# Tuning a minibinder against a bacterial amidase

The surface this binder covers is built mostly from loops and short stretches of helix. It includes a cluster of histidines, some exposed tryptophans, a helix offering methionine and glutamine, and a positively charged patch of arginines. It belongs to a bacterial N-acetylmuramoyl-L-alanine amidase, an enzyme that cleaves cell wall peptidoglycan.

Target sequence: MKRAITLIAVHCTATVEGRPFTVESIRSMHKAQGWSDIGYHWLIGINGEVWAGRPEAVQGSHIKGHNRDSIGICYVGGIGRDGKAKDTRTPAQLAALKTLLEMKRAENPAAKIRGHRDMSPDADGDGKVEPHEWLKMCPCFDVVSWCKAQGIDPL

The binder has 70 residues and three helices. Each candidate makes one or two substitutions in the current lead, the best design so far.

Starting binder: MSEDERFLEIILPVAFQYVFAQREASEEYEGSEEERMERAVDVMERLLREEGVPGYSREDLRQMLRNFAQ

Modelled complex:
Amino acid sequence: MKRAITLIAVHCTATVEGRPFTVESIRSMHKAQGWSDIGYHWLIGINGEVWAGRPEAVQGSHIKGHNRDSIGICYVGGIGRDGKAKDTRTPAQLAALKTLLEMKRAENPAAKIRGHRDMSPDADGDGKVEPHEWLKMCPCFDVVSWCKAQGIDPL
Amino acid sequence: MSEDERFLEIILPVAFQYVFAQREASEEYEGSEEERMERAVDVMERLLREEGVPGYSREDLRQMLRNFAQ
């Protein structure tokens, strides 16, 4: 049974560049919050691994207000070695994310593709170095612009 | 890399996901805040143990979560 998908949302784990967290690491963190499974549908590891998270047929838990009709894709990274929000995507992650988004676009021709921060109301991005700033910066790159550069229509 | 840097790199993602789950991810949220915090601390302890990083107490980890969530 397929859910009607209107949004493909891109996230990062907010982990330090180079740390090889896995889908099982993140699943454990999410299960600790009382969830039955990892909230993302896909996770991309630092070496370009593409791991399935929660099945796409099941509503995720990754973007309040939009979980019912979205797919969540997350990459491992987002924090530089200086502790600041950073686009830490490795070359393997860039390739894997492109391929995965091309597949999800083909499967969902009308879905918007957005970054987590693109869905937050009035995030001002004031540059504070606090945990809440990391939430405002997720996924630490401009998803819409990047998709266009890859030839992927973000809609 | 120092033990302090390794410690932070291990536990800060758990703290981030704890706040992310509460503020950004879920429509519905079950269980007490205290229970969720204790389970997040359990994850921190397990990851630290797997990496062989000693020298912390559970209360230290709780306080780090409280500070992170402010």

Every structure and every effect on binding described here is computed rather than measured.

## 1. Met1 to Gln

The binder's first residue, Met1, only grazes target Arg81. The Gln variant probably binds much less strongly, according to the prediction. Gln1 makes no lasting contact, and binder Arg36 leaves target Gln33. Such small changes do not explain so large a drop.

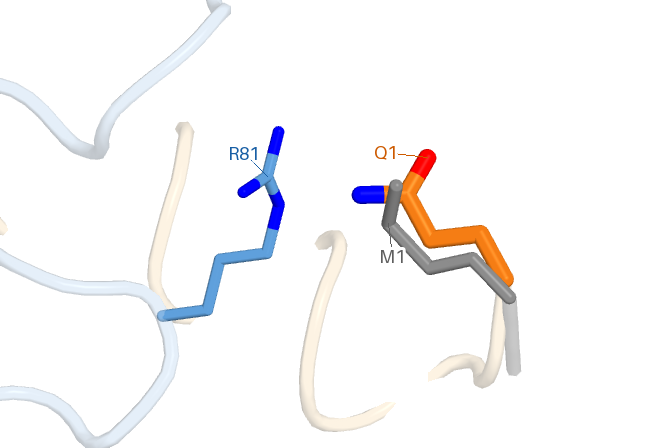
Met1 to Gln near target Arg81, with the old side chain in gray, the new one in orange and the target's residues in blue. Here and below, any dashes link polar atoms that lie close in one sampled model; the text counts only contacts that most of the models share.

## 2. Glu30 to Thr

Binder Glu30, in the loop after the first helix, brushes target Gln33. With Thr here, the predicted interaction suffers. Thr30 lightly touches target Gln33 and Gly34, and binder Glu28 gains a hydrogen bond to target Ser61. The contacts offer no clear cause.

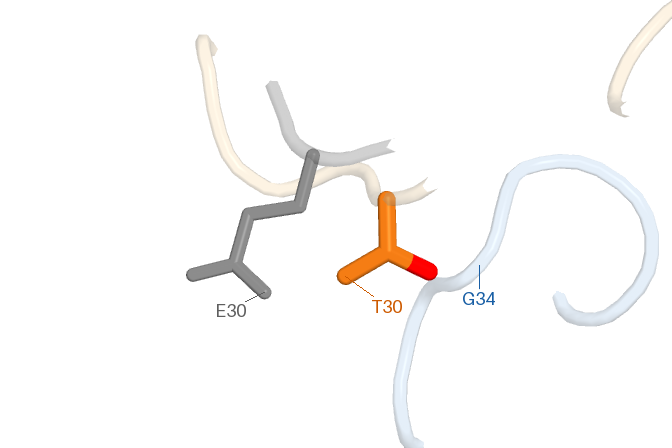
Glu30 to Thr beside target Gly34.

## 3. Ala25 to Gly

In the same binder loop, Ala25 rests against target Trp35 and His62, while its backbone hydrogen bonds to His62 and Asn67. Gly is predicted to weaken binding sharply. No reliable bound arrangement emerges, so new contacts are unknown. Removing the methyl group may both cost packing and loosen a backbone that has to hold its shape.

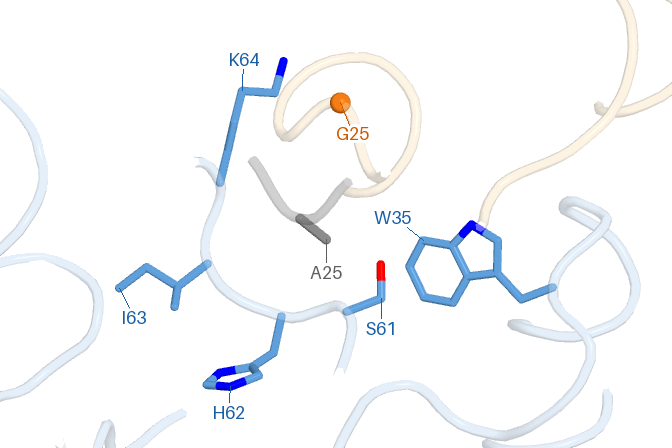
Ala25 to Gly, laid onto the earlier design's pose, with target Trp35, Ser61, His62, Ile63 and Lys64.

## 4. Leu12 to Tyr and Phe20 to Ile

On the binder's first helix, Leu12 lies against target Trp134, and Phe20 nestles among target His11, Tyr40, His62, His116 and Leu135. Computed binding strength seems far lower than for the current lead. The variant cannot be placed with confidence. A branched Ile plausibly fits this ring-lined pocket worse than a flat Phe, though Tyr12 could share the blame.

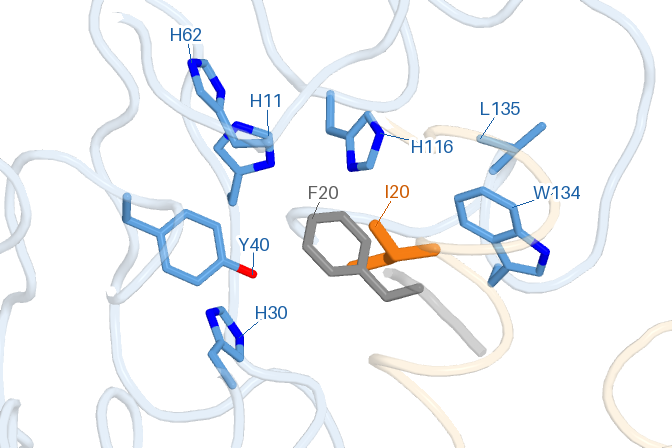
Phe20 to Ile among target His11, Tyr40, His62, His116 and Leu135.

## 5. Glu51 to Asp

Glu51, on the binder's second helix, forms a salt bridge with target Arg19. The Asp form is expected to grip the target less tightly. Its bridge survives, but the one between binder Glu9 and target Arg81 disappears. The shorter side chain may keep its partner at the expense of the surrounding charge network.

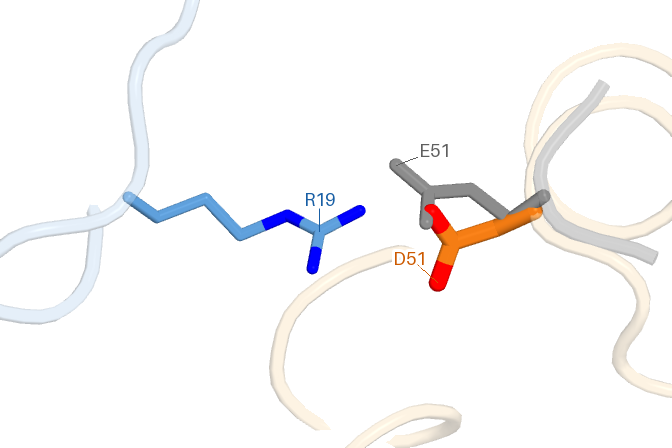
Glu51 to Asp with target Arg19.

## 6. Phe16 to Lys

Phe16, on the binder's first helix, contacts target Thr13, Ala14, Trp134 and Leu135. The prediction for Lys is reduced binding. Lys16 still touches Ala14 and Trp134 and hydrogen bonds to the Ala14 backbone, but gives up Thr13 and Leu135. Binder Glu27 also loses its hydrogen bonds to target Gly65 and Asn67. A long, charged side chain may be costly in this partly hydrophobic spot.

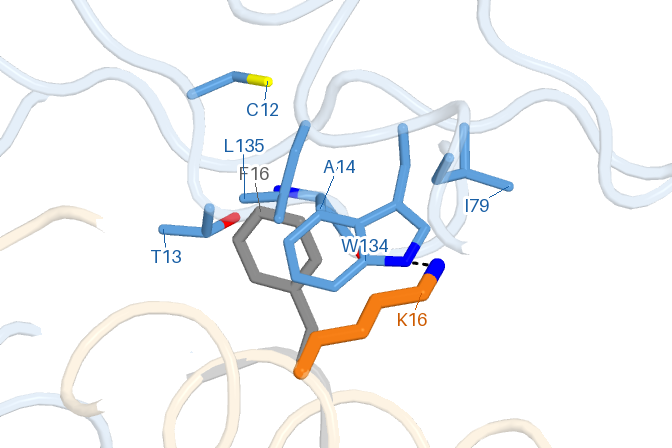
Phe16 to Lys with target Thr13, Ala14, Trp134 and Leu135.

## 7. Phe68 to Leu

From the binder's third helix, Phe68 leans on target Pro131 and Trp134. As modelled, the Leu variant probably binds much less strongly. Leu68 reaches only Pro131, and binder Glu9 loses its bridge to target Arg81. The likely trouble is that Leu surrenders the tryptophan contact without finding a new partner.

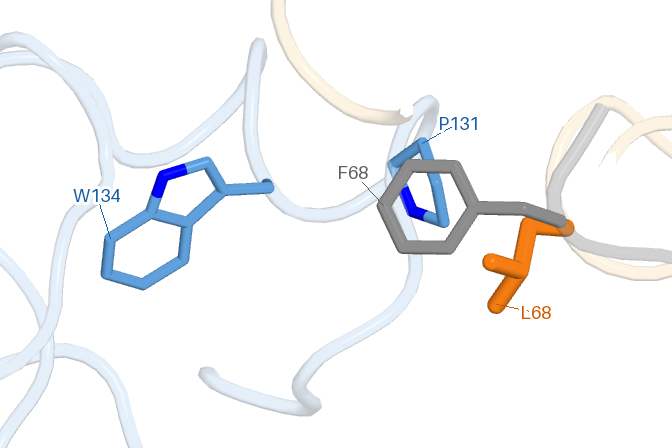
Phe68 to Leu against target Pro131 and Trp134.

## 8. Pro13 to Met and Glu30 to Asp

Pro13, in the binder's first helix, sits against target Thr15, Phe21 and Met29, while binder Glu30 skims target Gln33. The computed interaction suffers badly. Met13 keeps the same neighbors and Asp30 has no stable contact. Elsewhere, binder Glu9 parts from target Arg81, and binder Tyr18 from target Gln33. The longer Met may nudge the helix out of place, but its effect cannot be separated from that of Asp30.

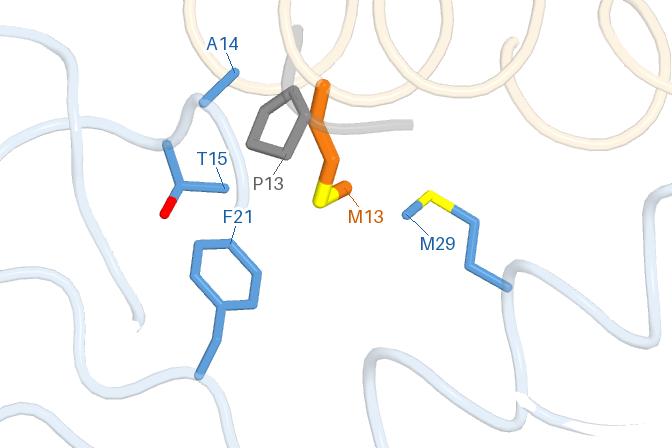
Pro13 to Met with target Ala14, Thr15, Phe21 and Met29.

## 9. Gln17 to Ser

Gln17, on the binder's first helix, hydrogen bonds to target His30 and the Thr13 backbone, and lies against Met29 and His30. Ser is predicted to weaken binding greatly. It trades all of these contacts for a hydrogen bond to target Gln33. Ser is presumably too short to reach the polar groups that Gln links.

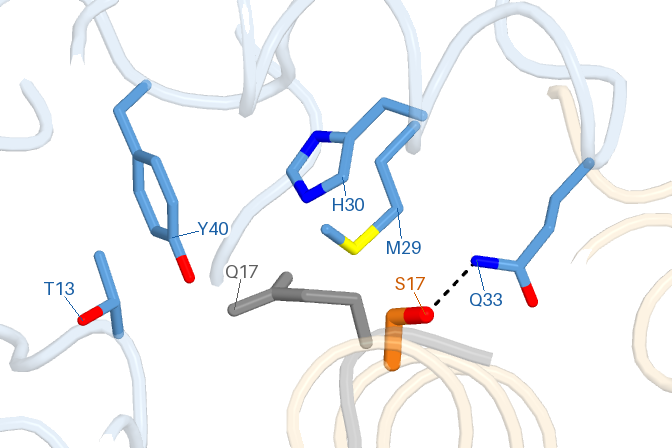
Gln17 to Ser with target Thr13, Met29, His30, Gln33 and Tyr40.

## 10. Gln22 to Met

Late in the binder's first helix, Gln22 makes only glancing contact with target Lys64. Predicted binding strength with Met seems far below that of the current lead. Met22 finds no steady partner, binder Phe16 slips off target Thr13 and Leu135, and binder Ala21 leaves target Gln33. This suggests an indirect effect on how the helix sits.

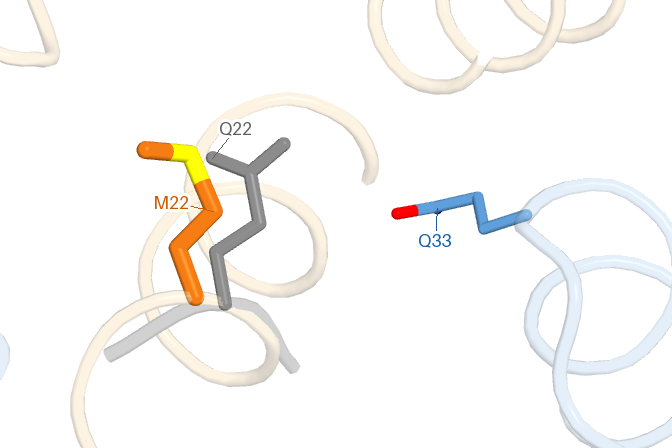
Gln22 to Met with target Gln33.

## 11. Ser26 to Gln

Binder Ser26, in the loop, lightly touches target Trp35, Ser61, Lys64 and Asn67. The Gln form is modelled to grip the target far less tightly. Gln26 grazes only Lys64, binder Val14 leaves target Met29, and binder Gln17 loses its bond to target Thr13. The loop may need a small residue here to settle properly. The starting design remains the current lead.

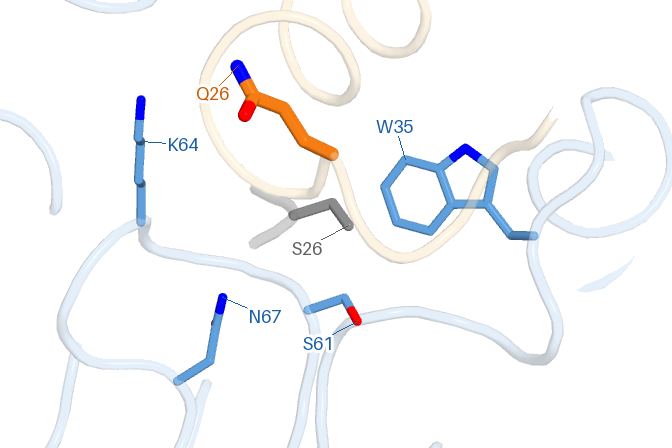
Ser26 to Gln with target Trp35, Ser61, Lys64 and Asn67.

## 12. Pro13 to Gly

This candidate removes the binder's proline ring from its place against target Thr15, Phe21 and Met29. The prediction is enhanced binding, and it becomes the current lead.

Gly13 hardly touches those residues, but binder Gln17 gains a hydrogen bond to target Tyr40, and binder Val43 settles onto target Ser28 and Met29. In exchange, Gln17 loses its packing with target His30, and binder Glu27 its bond to target Asn67. Having no side chain here may let both helices sit closer, which would also fit the poor result for the candidate carrying Met13.

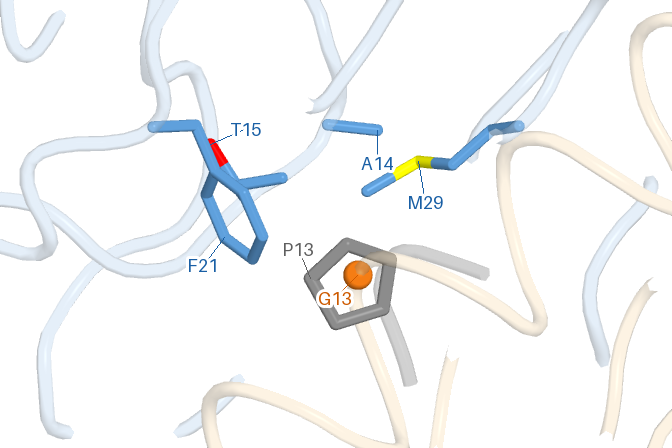
Pro13 to Gly with target Ala14, Thr15, Phe21 and Met29.

## 13. Phe16 to Asn and Phe68 to His

Both binder phenylalanines touch target Trp134. Phe16 also meets target Thr13, Ala14 and Leu135, and Phe68 meets Pro131. By the prediction, the double variant probably binds more strongly, so both substitutions join Gly13 in the current lead.

Asn16 stays against target Ala14 and Trp134, hydrogen bonding to the tryptophan and the alanine's backbone. His68 rests on target His132 and bonds to it through its own backbone. Binder Phe20 shifts from target Leu135 to Trp134, and binder Arg23 swaps its bond to His132 for a salt bridge with target Glu130. Unlike the earlier Lys, Asn is short and neutral, and unlike Leu, His finds a new partner. That may explain the difference, but neither substitution is tested alone.

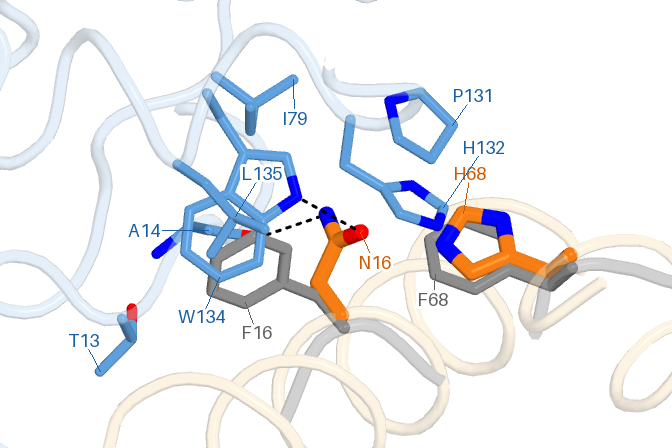
Phe16 to Asn and Phe68 to His with target Ala14, Pro131, His132 and Trp134.

## 14. Leu12 to Phe and Val14 to Thr

In the current lead's first helix, Leu12 just brushes target Val16 and Ile79, while Val14 rests on target Met29. The predicted interaction suffers heavily. Phe12 presses against Ile79 and Thr14 stays on Met29, so the contacts do not explain the loss. A bulky ring or a polar hydroxyl beside methionine could each be responsible.

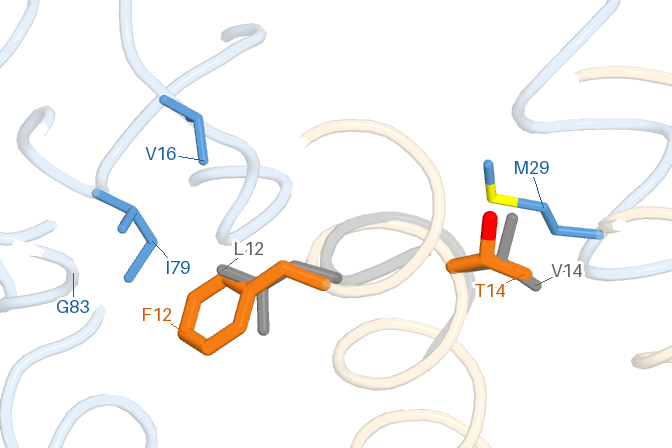
Leu12 to Phe and Val14 to Thr with target Val16, Met29, Ile79 and Gly83.

## 15. Glu27 to Asp

In the binder's loop, Glu27 lies along target Lys64 and hydrogen bonds to the Gly65 backbone. Asp is predicted to leave binding about unchanged, and the current lead keeps Glu. Asp27 stays against Lys64 and replaces the Gly65 bond with a salt bridge to that lysine, apparently an even trade.

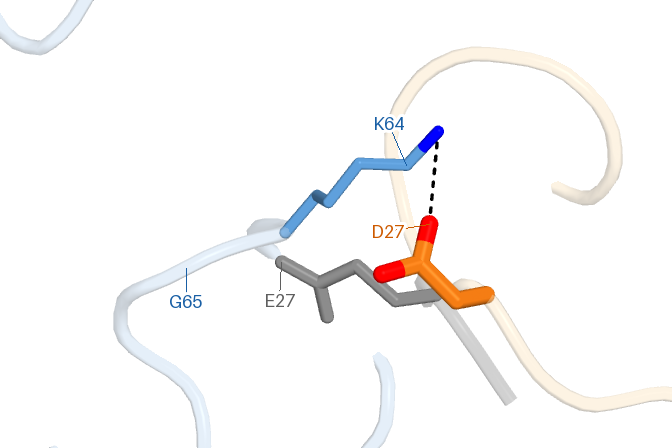
Glu27 to Asp with target Lys64 and Gly65.

## 16. Ala40 to Ser

Ala40, on the binder's second helix, is only just in reach of target Ala32 and Gln33. Computed binding strength with Ser seems higher than for the current lead, and the substitution is kept. Ser40 hydrogen bonds to Gln33, and binder Glu30 comes to rest on target Gly34. The hydroxyl probably helps by engaging a nearby polar group while adding little bulk.

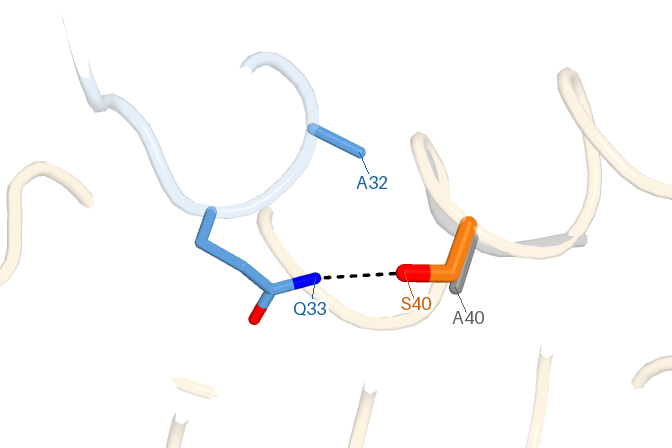
Ala40 to Ser with target Ala32 and Gln33.

## 17. Val14 to Ile and Ala21 to Leu

On the binder's first helix, Val14 contacts target Met29, and Ala21 tucks against target Gln33 and Trp35. This form is expected to grip the target much less tightly. Both new residues keep those partners, and Leu21 adds target His30. However, binder Phe20 loses target His11, and binder Val43 loses target Met29. Extra bulk at either position may prop the surfaces apart.

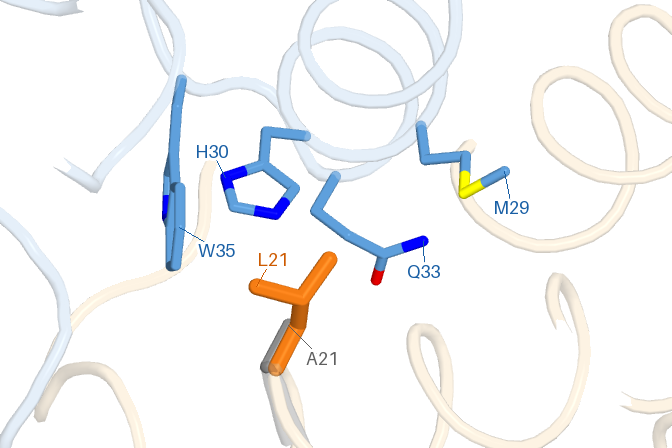
Ala21 to Leu with target Met29, His30, Gln33 and Trp35.

## What this target wants from a binder

The best design is candidate 16, which carries Pro13 to Gly, Phe16 to Asn, Ala40 to Ser and Phe68 to His. It is predicted to bind far better than the starting design, and its interface is modelled with confidence.

Final binder: MSEDERFLEIILGVANQYVFAQREASEEYEGSEEERMERSVDVMERLLREEGVPGYSREDLRQMLRNHAQ

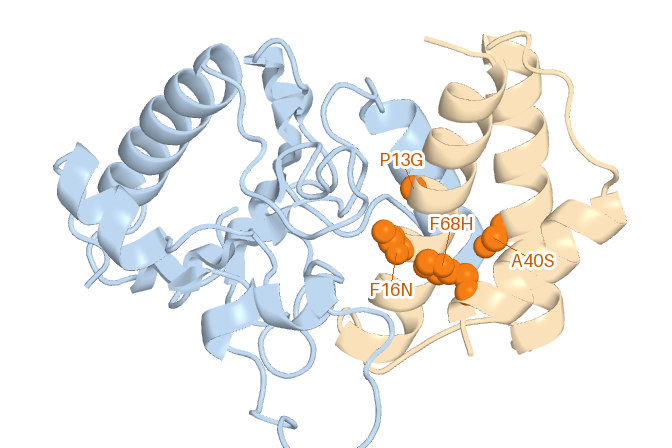
The whole final complex, with the target in pale blue, the binder in pale orange and the side chains that differ from the start as orange spheres.

The binder's first helix and the following loop carry most of the interface. The predictions favor an aromatic Phe20 among the target's histidines, a long, polar Gln17 reaching target Thr13, His30 and Tyr40, and Ala25 holding the loop backbone against target His62. Acidic Glu9 and Glu51 meet the target's arginine patch, while binder position 27 accepts either Glu or Asp.

Around that core, the predictions favor compact side chains and well-placed hydrogen bonds: Gly at binder position 13, Ser40 facing target Gln33, and Asn16 together with His68 beside target Trp134 and His132.

They disfavor Ser at binder position 17, Gly at 25, Asp at 51, Lys at 16 and Leu at 68. Larger side chains at 12, 13, 14, 21 and 26 also look risky, although only 26 is enlarged on its own. Even the binder's Met1, Gln22 and Glu30, which scarcely touch the target at the start, lose predicted binding with the substitutions tried, so a light contact is no guarantee that a position is free to change.